Biochemist: The target is the protein AF-9 homolog: MSKAKRVNGLTVSVPFLYGSTATAVTKKDALVDPTHTHKWAVYVRGINDEDLSYCIKRVLIKLHESFESPNRVFEAPPYEVNETGWGEFEIMIKITLVDPLEKPITVYHQLQLYPKEEIALQSKKSVIVNHYDELIFNEPSEEYAESLKIHAELSQLPPTGPFSLQTEADELQQLEAIYNKLNSDLEKQNQTYRKTEQELRLIQAELVELERQ

The starting binder is a nanobody: QVQLQESGGGLVQPGGSLRLSCAASGFTISDYVMGWFRQAPGKEREFVAASIVRYDITNYADSVKGRFTISTDNAKNTVYLQMNSLNSGDTAVYYCAAIDQGEAHLLKPELWKYWGQGTQVTVSS

Predicted structure:
Amino acid sequence: MSKAKRVNGLTVSVPFLYGSTATAVTKKDALVDPTHTHKWAVYVRGINDEDLSYCIKRVLIKLHESFESPNRVFEAPPYEVNETGWGEFEIMIKITLVDPLEKPITVYHQLQLYPKEEIALQSKKSVIVNHYDELIFNEPSEEYAESLKIHAELSQLPPTGPFSLQTEADELQQLEAIYNKLNSDLEKQNQTYRKTEQELRLIQAELVELERQ
Amino acid sequence: QVQLQESGGGLVQPGGSLRLSCAASGFTISDYVMGWFRQAPGKEREFVAASIVRYDITNYADSVKGRFTISTDNAKNTVYLQMNSLNSGDTAVYYCAAIDQGEAHLLKPELWKYWGQGTQVTVSS
Repeated sequence: MSKAKRVNGLTVSVPFLYGSTATAVTKKDALVDPTHTHKWAVYVRGINDEDLSYCIKRVLIKLHESFESPNRVFEAPPYEVNETGWGEFEIMIKITLVDPLEKPITVYHQLQLYPKEEIALQSKKSVIVNHYDELIFNEPSEEYAESLKIHAELSQLPPTGPFSLQTEADELQQLEAIYNKLNSDLEKQNQTYRKTEQELRLIQAELVELERQ
Repeated sequence: QVQLQESGGGLVQPGGSLRLSCAASGFTISDYVMGWFRQAPGKEREFVAASIVRYDITNYADSVKGRFTISTDNAKNTVYLQMNSLNSGDTAVYYCAAIDQGEAHLLKPELWKYWGQGTQVTVSS
């Protein structure tokens, strides 16, 4: 990058997500390690799946030391690790920006494979954990500032508002599962009540008949 | 100093039960993945059971599912392995092991950090 004039006083933020998704393995999954219970992904993503390669030079995703080659490096999207396992651990994510004057950003994500709430366990849906953060660029070059502004404005266009679509969808699925479970239990209780009431009527009718004798 | 001390091994008849204990010192088991491995004569050390203690998440080898139960007592800093319906294939030295919180590759015992000295379990008629 040639030396260019920098824009004094300008600060631009670029939003991004980091986190993980996890799903229980099925019989169709061909696992090298049969003790693994989940397949999961850890990632850095743009809002609305924006390509962040205009501002991200490299993403390091550091897995638990027990993994083969635990330092996973990505120089182009997707910035994503896909693995299988059964354990939960902290993952370090280091984002190196294309502007060498900007310091790398380090964030930490606790991998989650198992729902924390009993209701989520009943749904048996994927576990999704997303964290929102922003890449901050201070006094970028004029050339780079224009690129940053254009992409930052596009990444702020809401596909569905200020929240992650995937996180909202998962919460709705959990609420729907609770609602369906409660309705099913209520229906079963109503059926049991009606059966018991019918049996009571039959016994009462038999008692009346016996009393005539 | 970190130490794992197994106890409870012995001789038992087929179909019998045995409970192994592993007392840990120098660390808190709720910060670790605790596991049991076993080694029969002439065979490699193999995974038996493991627990992510903080969350009570357990995993078992297929050969012991339904017969063995791993459990913990955080107040005593102790891990247990309840072994039921024992058969001759369960004869081995049983080792307690620990690895710091994370993905414990259950089929790679060489990656686990702390080990006990082992306790012999013998199943014979």

Where do they meet?

Structural biologist: Mainly on target loops bearing Asp33 to His36, His64 to Phe67, Trp86 to Phe89, and Tyr114. The nanobody's CDR2 lies against target Trp86, while CDR3 reaches across the neighbouring loops. Numbering is sequential along each chain, with no antibody scheme. None of these binders has been made or assayed; structures and outcomes alike are computed.

Biochemist: What does Tyr55→Arg/Asn59→Asp/Glu103→Ile do to the nanobody?

Structural biologist: It ranks lower, so the start remains the running best. Originally, Asn59 hydrogen-bonds to the target backbone at Thr35, and Glu103 at Trp86 and Gly87. Losing those bonds may matter, but the variant has no reliable pose to inspect.

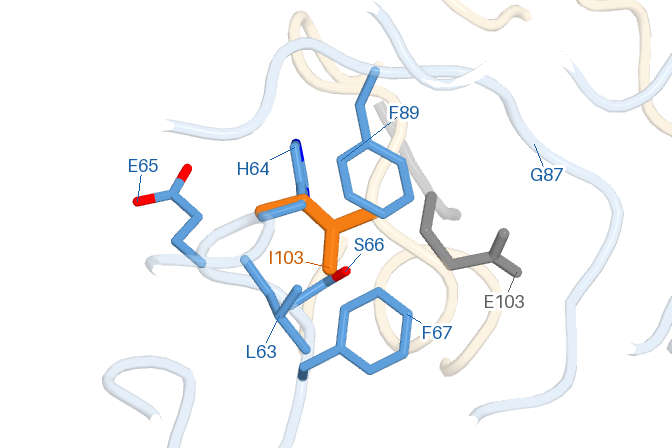
Glu103→Ile laid onto the earlier pose near target His64, Phe67 and Phe89, with the old side chain gray, the new orange and target residues blue. Each close-up shows one of several predicted models, with close polar atoms joined by dashes; the text counts only contacts that most of the models share.

Biochemist: And Tyr55→Arg/Ile57→Val/Leu107→Asn?

Structural biologist: Predicted binding is improved, making this the running best. In CDR2, Tyr55 only grazes target Glu88, whereas the positively charged arginine forms a salt bridge with it and hydrogen-bonds to the backbone of target Tyr114. Val57 still rests on Tyr114. In CDR3, Asn107 trades leucine's packing for a hydrogen bond to target Asp33. Polar partners plausibly suit these acidic residues, though no substitution is isolated.

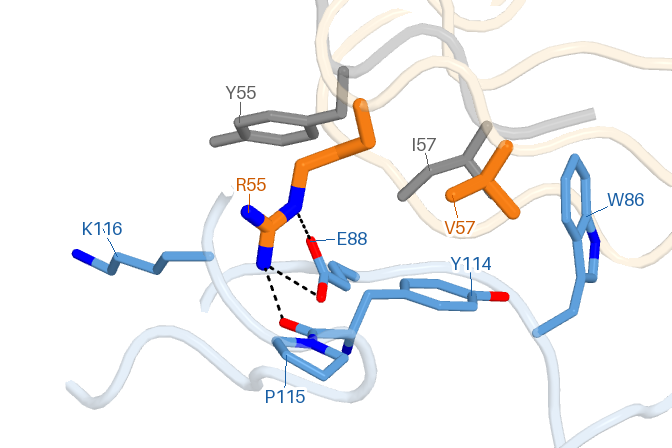
Tyr55→Arg/Ile57→Val beside target Trp86, Glu88 and Tyr114.

Biochemist: How does Arg55→Tyr/Val57→Ala/Gln101→Gly compare?

Structural biologist: It ranks far lower. Its placement is uncertain, but tyrosine cannot keep the salt bridge to target Glu88, and alanine offers target Tyr114 less surface. Glycine might also loosen CDR3.

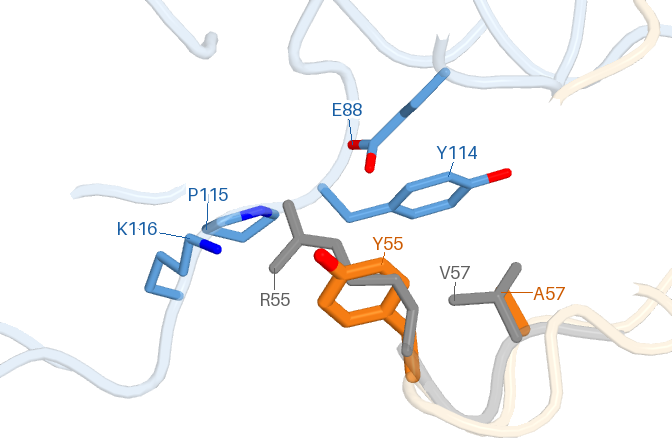
Arg55→Tyr/Val57→Ala beside target Glu88 and Tyr114.

Biochemist: What about Ile52→Tyr/Arg55→Asp?

Structural biologist: The calculation strongly disfavors it and settles on no clear pose. Aspartate would put negative charge near target Glu88, suggesting repulsion. Tyrosine also replaces an isoleucine lying against target Trp86, so the blame cannot be divided.

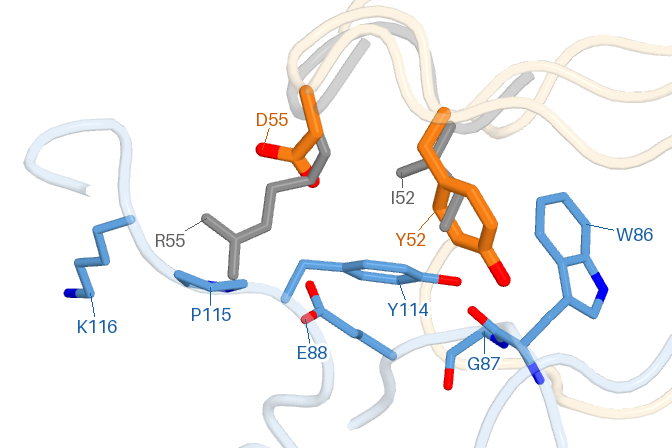
Ile52→Tyr/Arg55→Asp laid onto the earlier pose near target Trp86, Glu88 and Tyr114.

Biochemist: And Arg54→Ser/Glu103→Thr/Leu106→Ile?

Structural biologist: This design ranks higher, and all three carry forward. Position 54 has no stable target contact either way, and Ile106 keeps leucine's packing against target Thr35 and Trp86. Thr103 gives up glutamate's contacts with target Phe67, Gly87 and Phe89, yet the adjacent backbone gains hydrogen bonds: Gly102 to target His64, and Ala104 to target His36 and Ser66 instead of Trp86. CDR3 may be settling into a better fit.

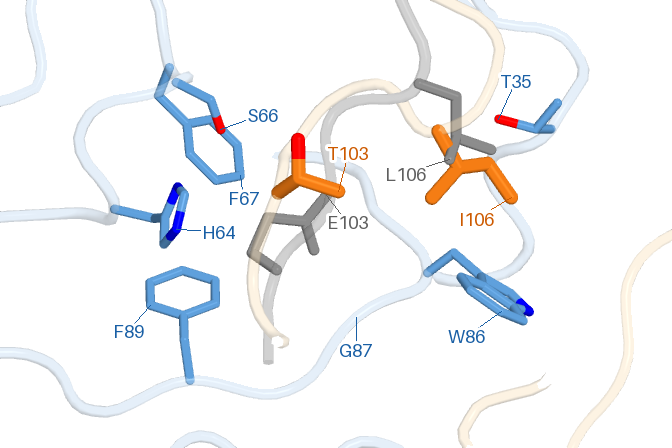
Glu103→Thr/Leu106→Ile among target Thr35, His64, Ser66 and Trp86.

Biochemist: What follows from Ala50→Tyr/Ser51→Asn/Ile106→Val?

Structural biologist: Predicted binding is greatly reduced. Ser51 only brushes target Trp86, while Ile106 sits against it and Thr35. Valine might thin that packing, and tyrosine might crowd the base of CDR2, but no dependable structure confirms either.

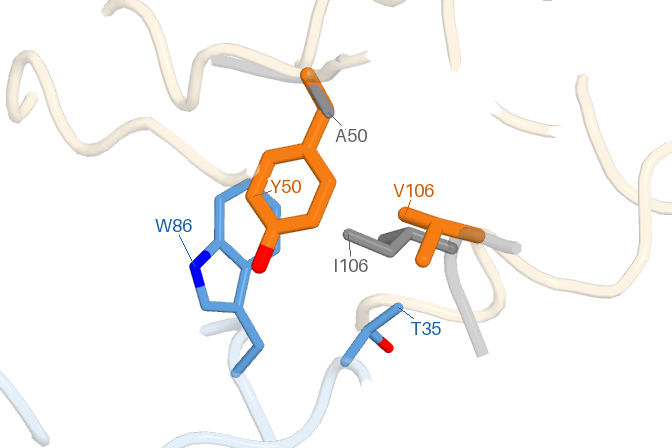
Ala50→Tyr/Ile106→Val laid onto the earlier pose near target Thr35 and Trp86.

Biochemist: And Val33→Leu alone?

Structural biologist: It is predicted to bind much more weakly. This CDR1 valine leans on target Trp86, and with leucine no convincing complex emerges. Both are hydrophobic, so the likely problem is size or shape.

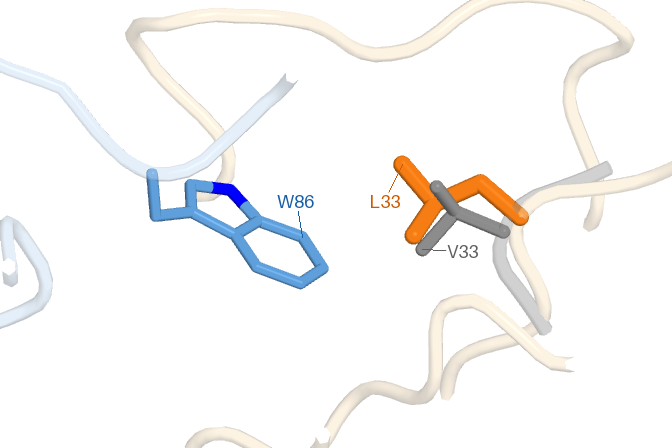
Val33→Leu beside target Trp86.

Biochemist: How about Ser51→Ile/Gln101→His/Ala104→Phe?

Structural biologist: It is far inferior by the score. Ser51 and Gln101 hardly reach the target, but Ala104 nestles against target Ser66 and Phe67. A phenyl ring there could displace the hydrogen-bonded backbone, although the new arrangement is unresolved.

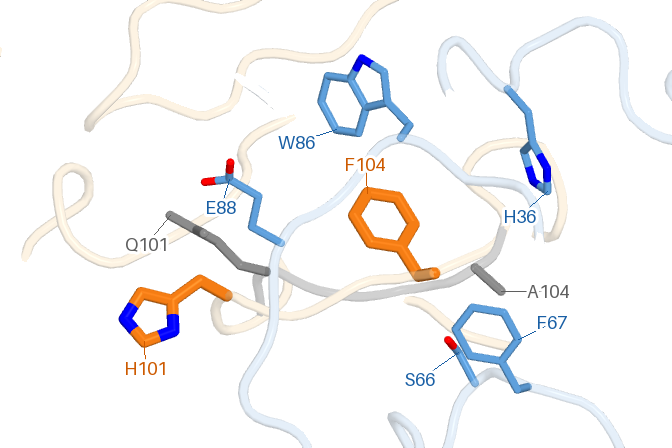
Gln101→His/Ala104→Phe near target His36, Ser66, Phe67 and Glu88.

Biochemist: And Arg55→Asn/Gln101→Gly/Gly102→Arg?

Structural biologist: That ranks far below the running best, without a trustworthy pose. Asparagine lacks the charge to pair with target Glu88. The Gly102 backbone bonds to target His64 and Glu88, and may need a conformation that arginine adopts poorly.

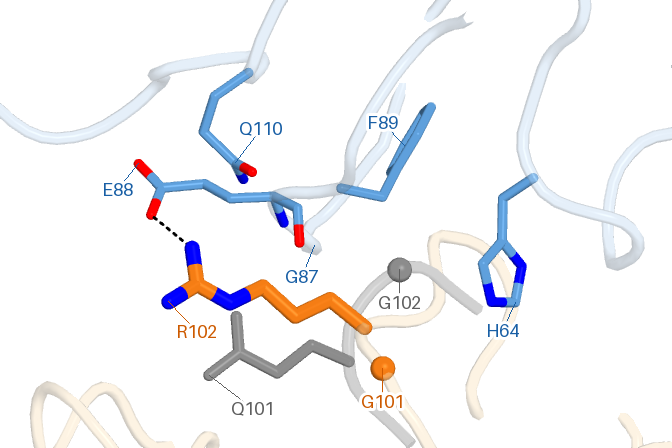
Gln101→Gly/Gly102→Arg near target His64, Glu88 and Phe89.

Biochemist: What does His105→Leu do?

Structural biologist: Predicted binding drops sharply. In the running best, this CDR3 histidine lies against target Asp33 and hydrogen-bonds to it. Leucine's side chain cannot make that bond, a plausible cause, though the variant cannot be placed reliably.

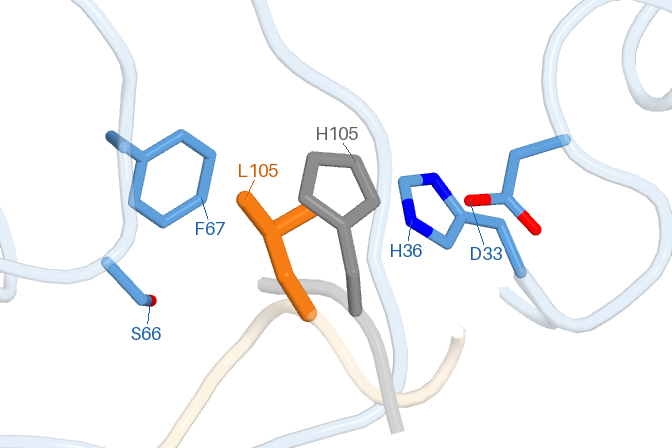
His105→Leu near target Asp33, His36 and Ser66.

Biochemist: And Ile99→Gly?

Structural biologist: The calculation favors it, so it becomes the running best. Neither residue at this CDR3 position holds a target contact, and the backbone bond from Gly102 to target His64 disappears. The contacts do not explain the gain.

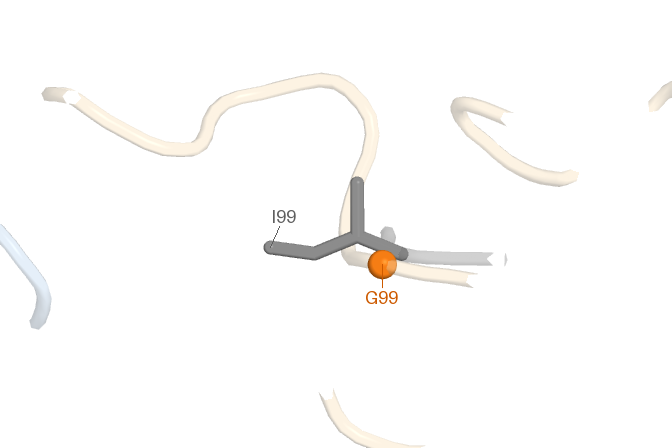
Ile99→Gly, with no target residue close enough to draw.

Biochemist: What about Ile52→Val/Ala104→Leu/Ile106→Leu?

Structural biologist: It ranks much lower, and its binding geometry is unclear. Leu106 appears in earlier well-placed designs, so suspicion falls more on reduced packing against target Trp86 at position 52, or crowding of target Ser66 and Phe67 at 104.

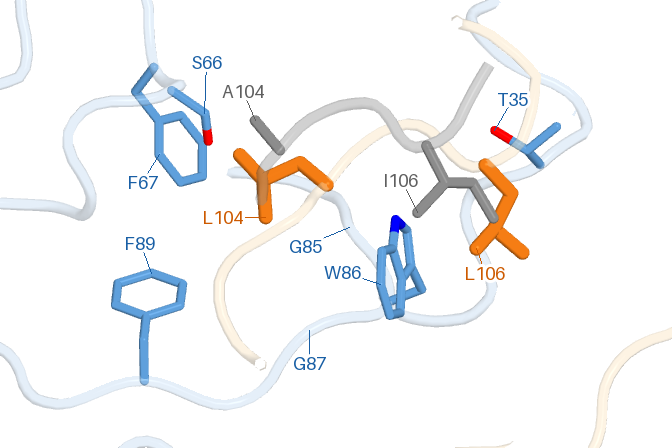
Ala104→Leu/Ile106→Leu among target Thr35, Ser66, Phe67 and Trp86.

Biochemist: And Ala104→Val/Asn107→Gly/Leu111→Tyr?

Structural biologist: This one is predicted to bind more weakly. Val104 retains alanine's contacts, and Tyr111 touches target Ser66 as leucine does. However, Gly107 loses the hydrogen bond to target Asp33, and binder His105 also leaves Asp33 for Ser66. Abandoning that aspartate may explain the decline.

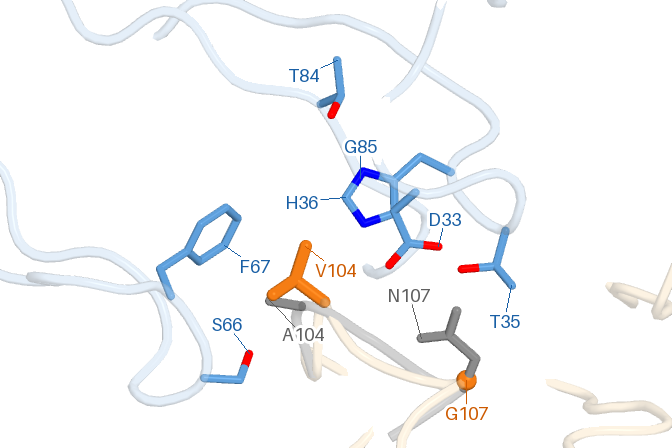
Ala104→Val/Asn107→Gly near target Asp33, Thr35, His36 and Ser66.

Biochemist: How does Arg55→Tyr/Thr103→Lys/His105→Tyr fare?

Structural biologist: It is heavily disfavored by the calculation, with no credible pose. It replaces both the arginine paired with target Glu88 and the histidine bonded to target Asp33, and puts a long cation where threonine skims target His64. Any of these could contribute.

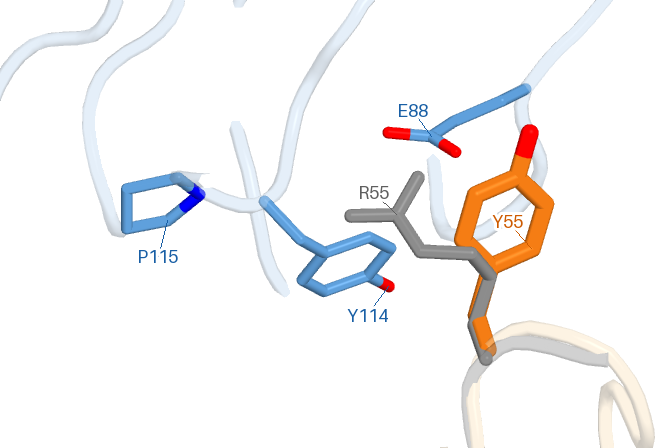
Arg55→Tyr laid onto the earlier pose near target Glu88 and Tyr114.

Biochemist: And Asp100→Gly/Asn107→Lys/Leu111→Ile?

Structural biologist: It ranks far lower. In the running best, Asp100 hydrogen-bonds to target His64, Asn107 bonds to target Asp33, and Leu111 touches target Ser66. Lysine could in principle pair with Asp33, but no firm pose supports that, and losing the existing bonds may cost more.

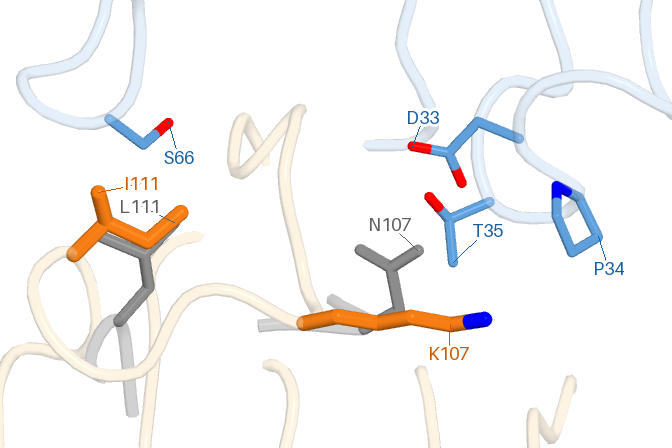
Asn107→Lys/Leu111→Ile near target Asp33, Thr35 and Ser66.

Biochemist: What about Ile52→Trp/Asn59→Ile?

Structural biologist: It is predicted to bind more tightly, and both substitutions are kept. Where Ile52 meets only target Trp86, tryptophan also covers Gly87, Glu88 and Tyr114. Ile59 forfeits a hydrogen bond to target Thr35 but keeps packing against it and Trp86, and adds Thr37. Binder Val57 loses touch with Trp86, while the backbones of Gln101 and Thr103 gain bonds to target Glu88 and Trp86, respectively. Broader nonpolar coverage probably helps, with credit going to the pair.

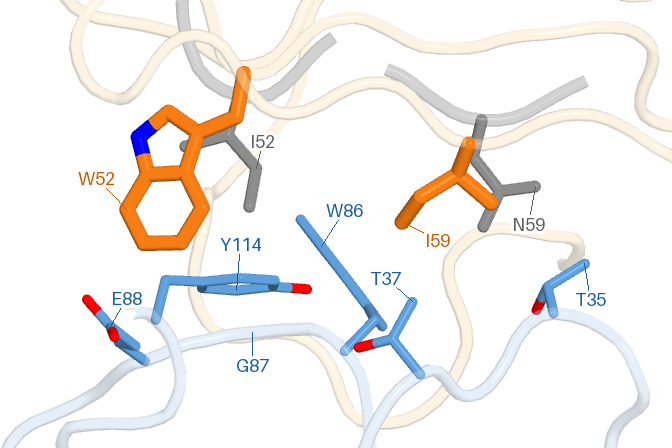
Ile52→Trp/Asn59→Ile against target Thr35, Thr37, Trp86, Glu88 and Tyr114.

Biochemist: Which design is best overall?

Structural biologist: That one, ranking far above the start with a confidently predicted interface. It carries Ile52→Trp/Arg54→Ser/Tyr55→Arg/Ile57→Val/Asn59→Ile/Ile99→Gly/Glu103→Thr/Leu106→Ile/Leu107→Asn.

Its sequence is: QVQLQESGGGLVQPGGSLRLSCAASGFTISDYVMGWFRQAPGKEREFVAASWVSRDVTIYADSVKGRFTISTDNAKNTVYLQMNSLNSGDTAVYYCAAGDQGTAHINKPELWKYWGQGTQVTVSS

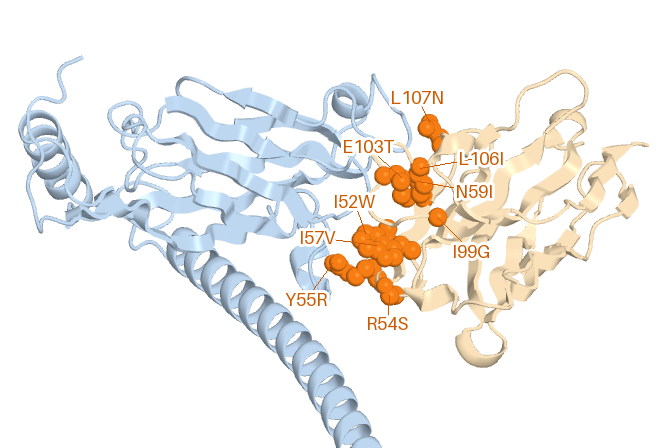
The final complex, with the target pale blue, the binder pale orange and side chains that differ from the start as orange spheres.

Biochemist: So what does this target want from a binder?

Structural biologist: The predictions favor nonpolar packing around target Trp86 and Thr35, supplied by binder Val33, Phe47, Trp52, Ile59 and Ile106. Around that, they favor polar partners: Arg55 for target Glu88, His105 and Asn107 for target Asp33, and Asp100 for target His64. Small residues at binder positions 102 to 104 appear to let the CDR3 backbone make its own hydrogen bonds.

The clearest thing to avoid is leucine at binder position 33 or 105, each disfavored on its own. Designs that remove Arg55, replace Asn107 or enlarge Ala104 also consistently rank lower, though always alongside other substitutions.